# Editing a nanobody against a DUF6440 protein

The target was a DUF6440 domain-containing protein from Bacillota, possibly one domain of a larger chain. The site combined a patch of β-strands with neighbouring loops, and the binder was a 124-residue nanobody.

Target sequence: MFKKDSDKNKDSKKRFEEIHSENGVANGNRIIVDNETGVHYLFSWSGYSGGITPLLDKDGKPTIKPINE

Starting nanobody: QVQLQESGGGLVQAGGSLRLSCTVSGRISSTYPLGWFRQAAGKGREFVAAMYWSTGSAYHTDSVKGRFTISKDSAKNTMYLQMNSLKPEDTAVYYCAHPKTFTIATDPEDYDNWGQGTQVTVSS

In silico complex, binder last:
Amino acid sequence: MFKKDSDKNKDSKKRFEEIHSENGVANGNRIIVDNETGVHYLFSWSGYSGGITPLLDKDGKPTIKPINE
Amino acid sequence: QVQLQESGGGLVQAGGSLRLSCTVSGRISSTYPLGWFRQAAGKGREFVAAMYWSTGSAYHTDSVKGRFTISKDSAKNTMYLQMNSLKPEDTAVYYCAHPKTFTIATDPEDYDNWGQGTQVTVSS
Repeated sequence: MFKKDSDKNKDSKKRFEEIHSENGVANGNRIIVDNETGVHYLFSWSGYSGGITPLLDKDGKPTIKPINE
Repeated sequence: QVQLQESGGGLVQAGGSLRLSCTVSGRISSTYPLGWFRQAAGKGREFVAAMYWSTGSAYHTDSVKGRFTISKDSAKNTMYLQMNSLKPEDTAVYYCAHPKTFTIATDPEDYDNWGQGTQVTVSS
């Protein structure tokens, strides 16, 4: 895999950043942001099962943060 | 319920530096980001910077990028805005704000809890 992207990469910062975590005994929710697109994702799991979806706002659209150049 | 209080504003010469503080009272949710806005006389509130409280990862608007740095001290429940290389155009009332959602947003309409503001005046 070509990994050299020094001019566009803002260093050290991971592309997929976990910004929130909620955990029960055998279940949980996590919010993960893709720092290249700004899209937030909800990952929800219970036991050995889980799923991931874009985190939608009240209008049903993905929640998106602004992205640095 | 979250209450926000800014401090650290004042008069400073162009090229100077100032550090603003935003103290958060009540229970801070690590779920929500916190942001800085500013409002110059006769203008609307303009986004300056915001960060996720959980990670400290930040976004700065282009006009302040490289000059302003947002940060936090979790032990003091305090967010900071370090402002360097200040220009007269940075003159404004600075507000800290809590958004309606978990995401960093730049539209003031997406924020529902605001501090009282602190005046920053940069003389030429």

On the target, the strands contributed E17 through E22, I31, V33 and H40, and the loops included K13, L55 and the stretch from T63 to E69. Numbering is sequential along each chain, with no antibody scheme applied.

All structures and outcomes here were computed, and none was measured. Each design was compared with the template, meaning the best design up to that point. The first template was the starting nanobody, which had no reliable placement on the target.

## 1. T31Y + Y52D

T31Y + Y52D was predicted to be deleterious. The edits added an aromatic ring to CDR1 and traded one in CDR2 for a negative charge. Neither version docked convincingly, so contacts could not explain the drop.

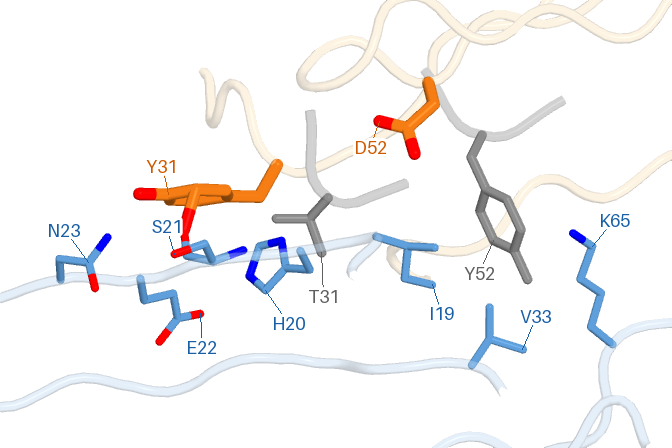
T31Y + Y52D near target I19, H20, E22 and K65, with old side chains in gray, new ones in orange and target residues in blue. Only one of the repeated predictions is pictured each time, with dashes for its possible hydrogen bonds; the text counts only contacts that most of the models share.

## 2. P33I + T103S

P33I + T103S was predicted to improve binding and became the template. A defined pose emerged, with S103 in CDR3 grazing target H40 and T63 through K65, while I33 in CDR1 made no consistent contact. Removing a proline and a methyl group may have let the loops settle, though the two effects could not be separated.

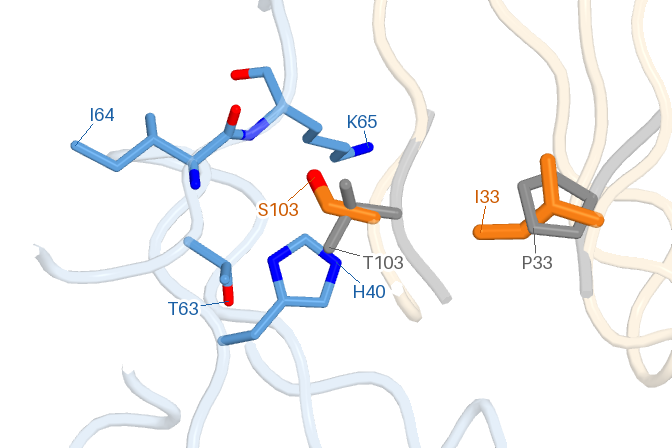
P33I + T103S with target H40, T63, I64 and K65.

## 3. T55Y + T106I

Predicted binding was much weaker with T55Y + T106I. In the template, CDR2's T55 lay against target E17 and hydrogen-bonded to it, while CDR3's T106 rested on target P66. The variant lost its defined pose, perhaps because the larger side chains crowded the interface.

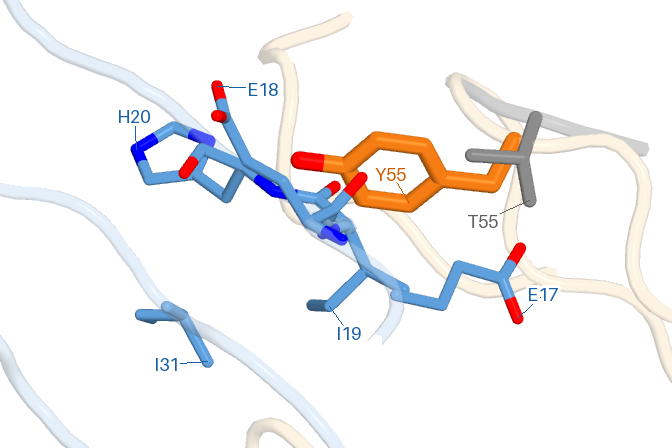
T55Y laid onto the template's pose, beside target E17 through H20 and I31.

## 4. Y52L + T55S

Y52L + T55S scored far below the template. The nanobody's Y52 had contacted target I19 and K65 and hydrogen-bonded to H40, and the variant could not be placed reliably. Serine kept a hydroxyl at position 55, but leucine lacked both ring and hydroxyl, making Y52L the likelier cause.

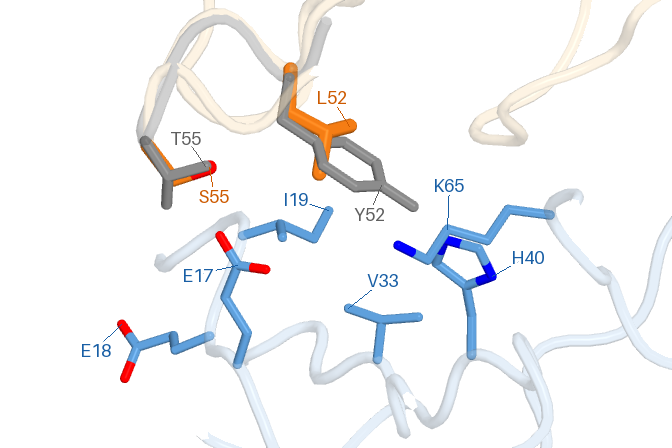
Y52L + T55S laid onto the template's pose, near target E17, I19, H40 and K65.

## 5. Y59T + S103T

Y59T + S103T underperformed in silico. Y59 in CDR2 had covered target P66, I67 and N68, a span probably too wide for threonine. The other edit restored the starting residue at 103, and the docking became uncertain again.

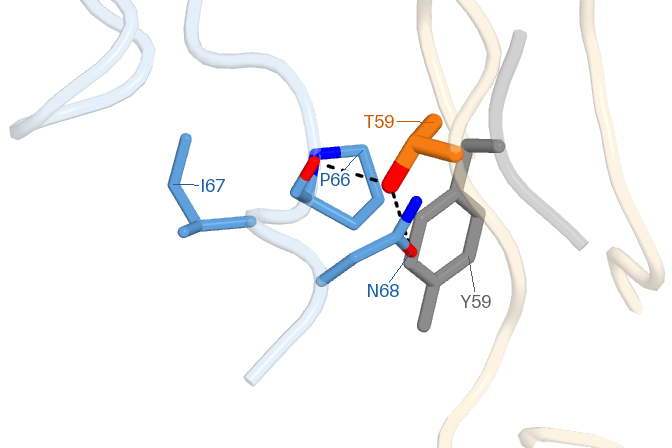
Y59T beside target P66, I67 and N68.

## 6. T55L + I104P

T55L + I104P was predicted to be neutral, and the template stayed. The pose shifted: L55 gave up the hydrogen bond to target E17 and lay along E18 through H20, while CDR3's position 104 moved from target P66 to H40, T63 and K65.

The nanobody's S54 switched its hydrogen bond from the I19 backbone to H20, Y52 gained packing against H40, and Y59 left I67 and N68. Gains and losses apparently balanced.

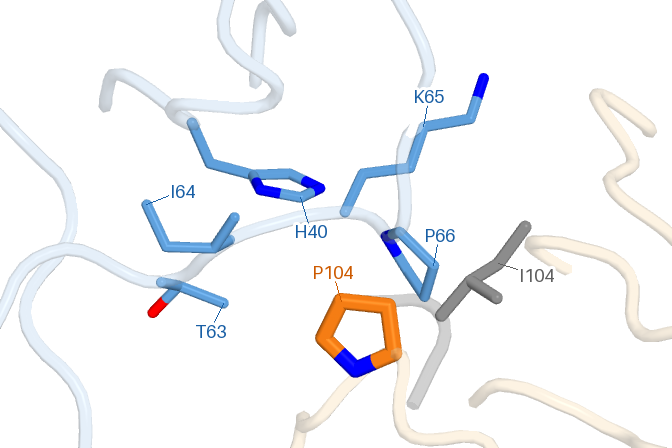
I104P among target H40 and T63 through P66.

## 7. Y52S + Y59T

Y52S + Y59T was predicted to be strongly deleterious, leaving no dependable pose. Both replacements retained a hydroxyl, but probably neither could span the target surface its tyrosine had covered, around I19 and H40 for Y52 and P66 for Y59.

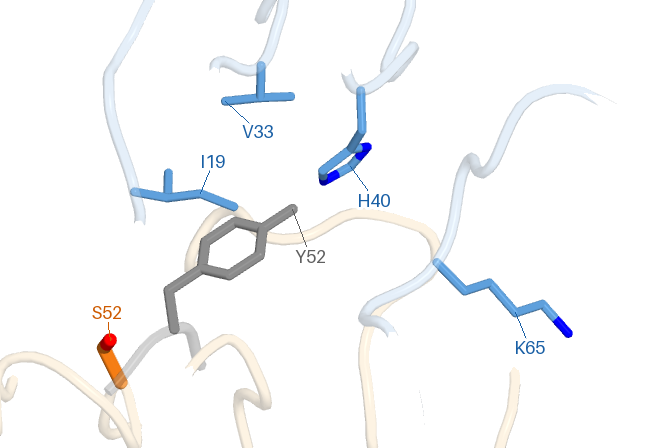
Y52S near target I19, V33, H40 and K65.

## 8. T55K + Y59T

T55K + Y59T was predicted to impair binding. Lysine could in principle have paired with target E17, the partner of T55, but no stable arrangement emerged to show it. The loss of the Y59 ring may have been enough to cause the decline.

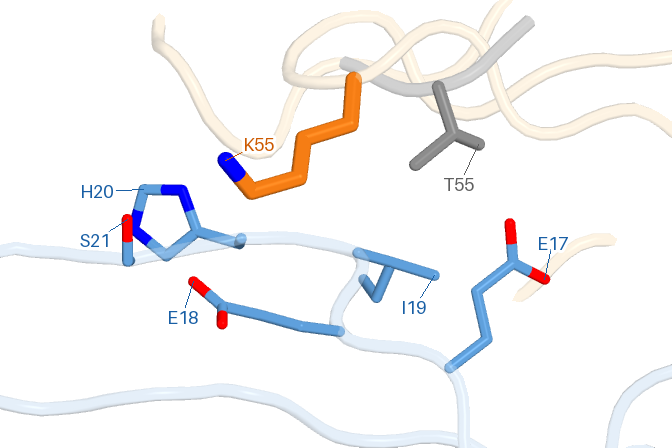
T55K beside target E17 through S21.

## 9. Y59I + S103Q

Y59I + S103Q underperformed badly in silico, and its placement was unresolved. Isoleucine, though hydrophobic, may have been a poor substitute for a flat ring over target P66. Glutamine also added bulk where S103 had only brushed the target.

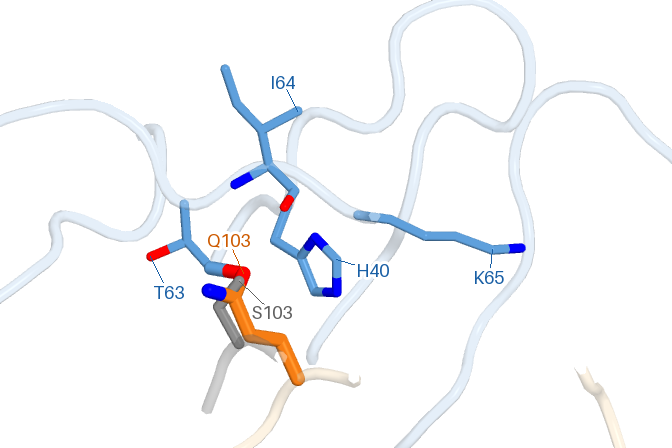
S103Q near target H40, T63, I64 and K65.

## 10. Y32L + S57N

With Y32L + S57N, predicted binding was far weaker. CDR1's Y32 had leaned on target H20, and CDR2's S57 had hydrogen-bonded to target E17. The variant had no trustworthy pose, possibly because a ring contact was removed or because asparagine altered the hydrogen-bond geometry.

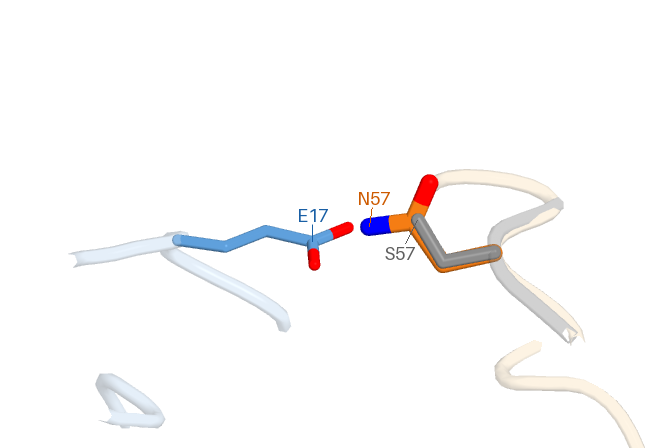
S57N laid onto the template's pose, next to target E17.

## 11. Y32Q + I104N

Y32Q + I104N scored below the template. Polar amides replaced side chains that had packed against target H20 and P66, respectively. The loss of nonpolar surface could explain why the nanobody no longer settled into place.

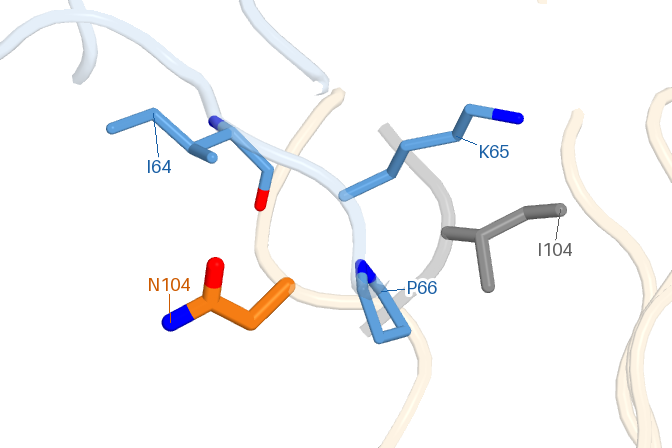
I104N laid onto the template's pose, beside target I64, K65 and P66.

## 12. S54Q + I104A

S54Q + I104A was predicted to be strongly beneficial and was carried forward. In CDR2, S54 had hydrogen-bonded to the backbone of target I19, whereas the longer Q54 lay against H20 and reached the backbone of S21. In CDR3, the smaller A104 touched target K65 instead of P66.

Elsewhere, the nanobody's Y32 gained a hydrogen bond to E22, Y52 traded packing on K65 for H40, Y59 picked up K65, and T55 left E17. More reach at 54 and less bulk at 104 may together have seated the loops better.

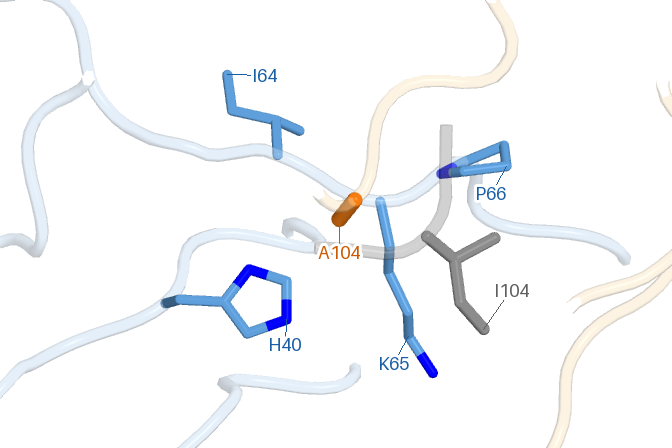
I104A with target H40, I64, K65 and P66.

## 13. Y52H + F102P

Y52H + F102P was predicted to impair binding severely. CDR3's F102 had nestled against target I19, H40, L55 and T63, sharing I19 and H40 with Y52. Shrinking both residues probably hollowed out the centre of the interface, and no clear pose remained.

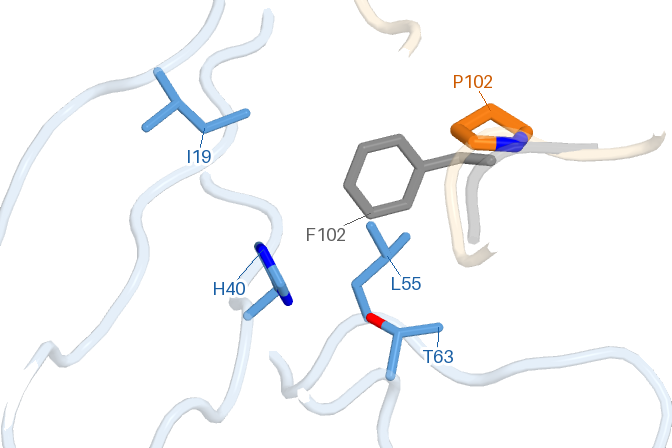
F102P laid onto the template's pose, among target I19, H40, L55 and T63.

## 14. Y32M + S57G

Y32M + S57G scored level with the template and was not kept. M32 still met target H20 but lost tyrosine's contact with I31 and its hydrogen bond to E22. G57 only skimmed target E17, where serine had made a hydrogen bond. Both bonds therefore looked dispensable in this setting.

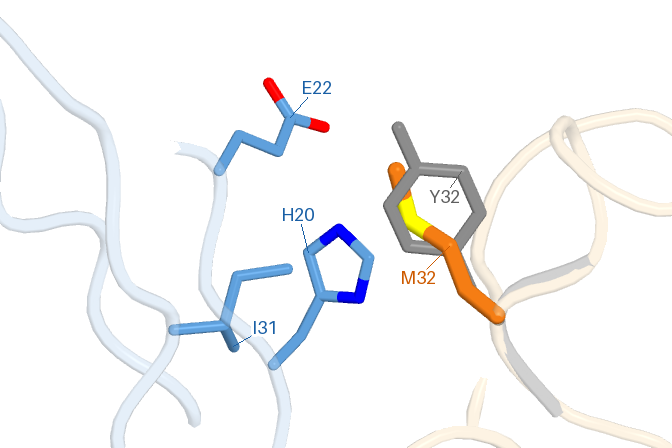
Y32M near target H20, E22 and I31.

## 15. Y32H + Q54N

Predicted binding became much weaker with Y32H + Q54N. H32 kept none of tyrosine's steady contacts. N54, a methylene shorter than glutamine, lost target H20 and S21 and bonded to the I19 backbone, as serine once had. Both residues had thus let go of H20, a plausible reason for the fall.

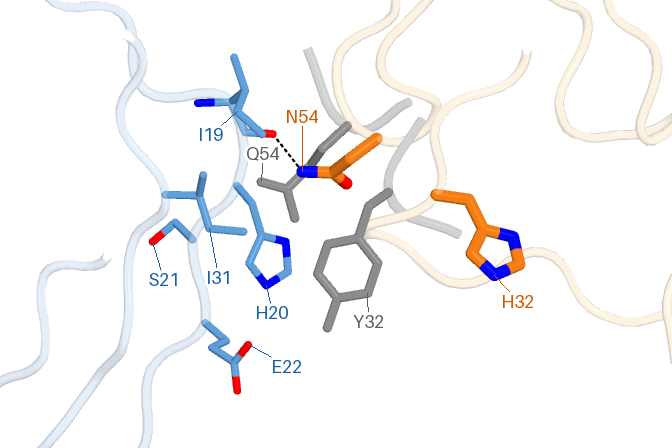
Y32H + Q54N with target I19 through E22 and I31.

## 16. A58G + T106G

A58G + T106G outperformed the template in silico and replaced it. In CDR2, A58 had made no lasting contact, but the G58 backbone hydrogen-bonded to target K13. G106 gave up threonine's contact with target P66, while neighbouring A105 gained a backbone-to-backbone hydrogen bond with target I64.

Hydrogen bonds from the nanobody's Y32 to E22 and D62 to N68 disappeared. Glycine's flexibility may have helped the main chain approach the target, although neither edit was tested alone.

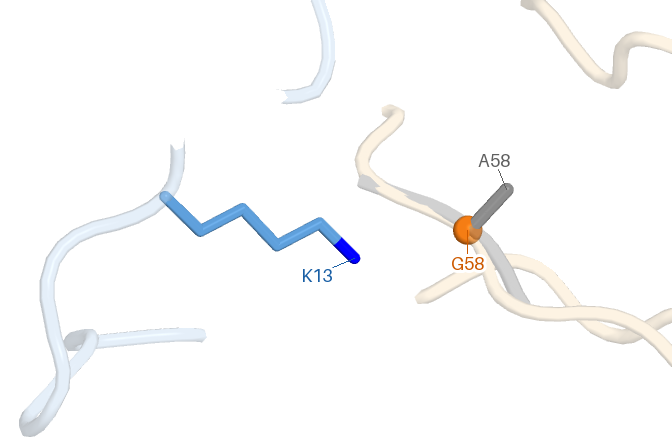
A58G beside target K13.

## 17. A104L + A105M

A104L + A105M scored well below the template, by a large margin. L104 made only glancing contacts where alanine had sat against target K65, and M105 touched P66 but lost the backbone bond to I64. The nanobody's Y52 gained K65 and F102 gained I31, apparently too little compensation. The added bulk may have held CDR3 away from the target backbone.

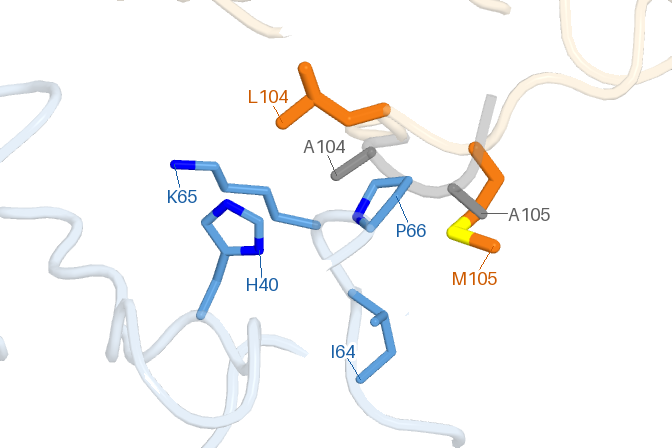
A104L + A105M near target H40, I64, K65 and P66.

## 18. Q54Y + T55Y

Q54Y + T55Y was predicted to be highly deleterious. Q54 had engaged target H20 and the S21 backbone, while T55 by then rested on I19. The variant found no convincing pose, perhaps because adjacent rings were too bulky against this strand.

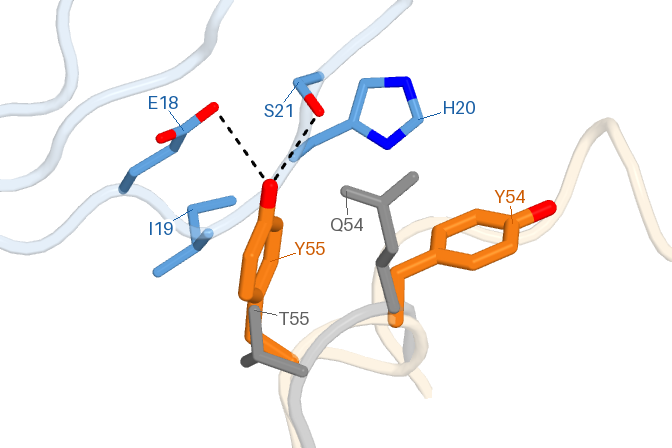
Q54Y + T55Y beside target E18 through S21.

## The best design

Design 16 was the overall best, with a confidently modelled interface and far stronger predicted binding than the start. It carried P33I + S54Q + A58G + T103S + I104A + T106G.

Its sequence: QVQLQESGGGLVQAGGSLRLSCTVSGRISSTYILGWFRQAAGKGREFVAAMYWQTGSGYHTDSVKGRFTISKDSAKNTMYLQMNSLKPEDTAVYYCAHPKTFSAAGDPEDYDNWGQGTQVTVSS

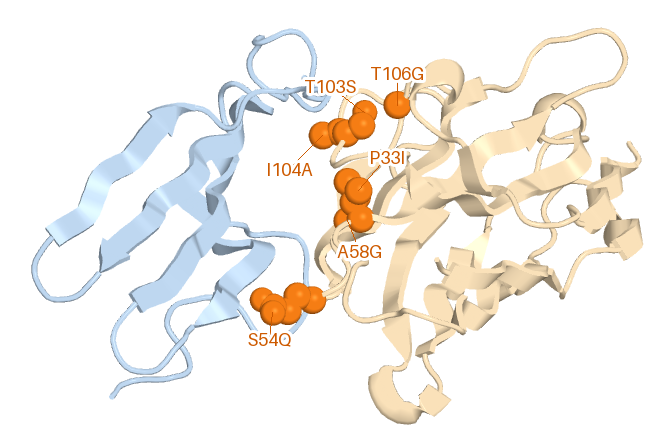
The whole final complex, with the target in pale blue, the nanobody in pale orange and side chains that differ from the start as orange spheres.

## What this target wants

The predictions favored an aromatic core, with the nanobody's Y52 and F102 against target I19 and H40, and Y59 over K65 and P66. Every design that replaced one of these scored lower, though always alongside another edit. Target H20 was best served by glutamine at 54, which also reached the S21 backbone, and by tyrosine at 32, where methionine was tolerated.

Around that core, the predictions favored small residues and hydrogen bonds: S57 to target K13 and E17, the G58 backbone to K13, framework H60 to N68, and the A105 backbone to I64. The preferred CDR3 had serine, alanine, alanine and glycine at 103 through 106. Position 55 suited threonine against I19, with leucine tolerated in one pairing.

The changes to avoid, on these paired comparisons, were shrinking the core aromatics, placing tyrosine at 54 or 55, shortening Q54, and enlarging the small residues that followed F102.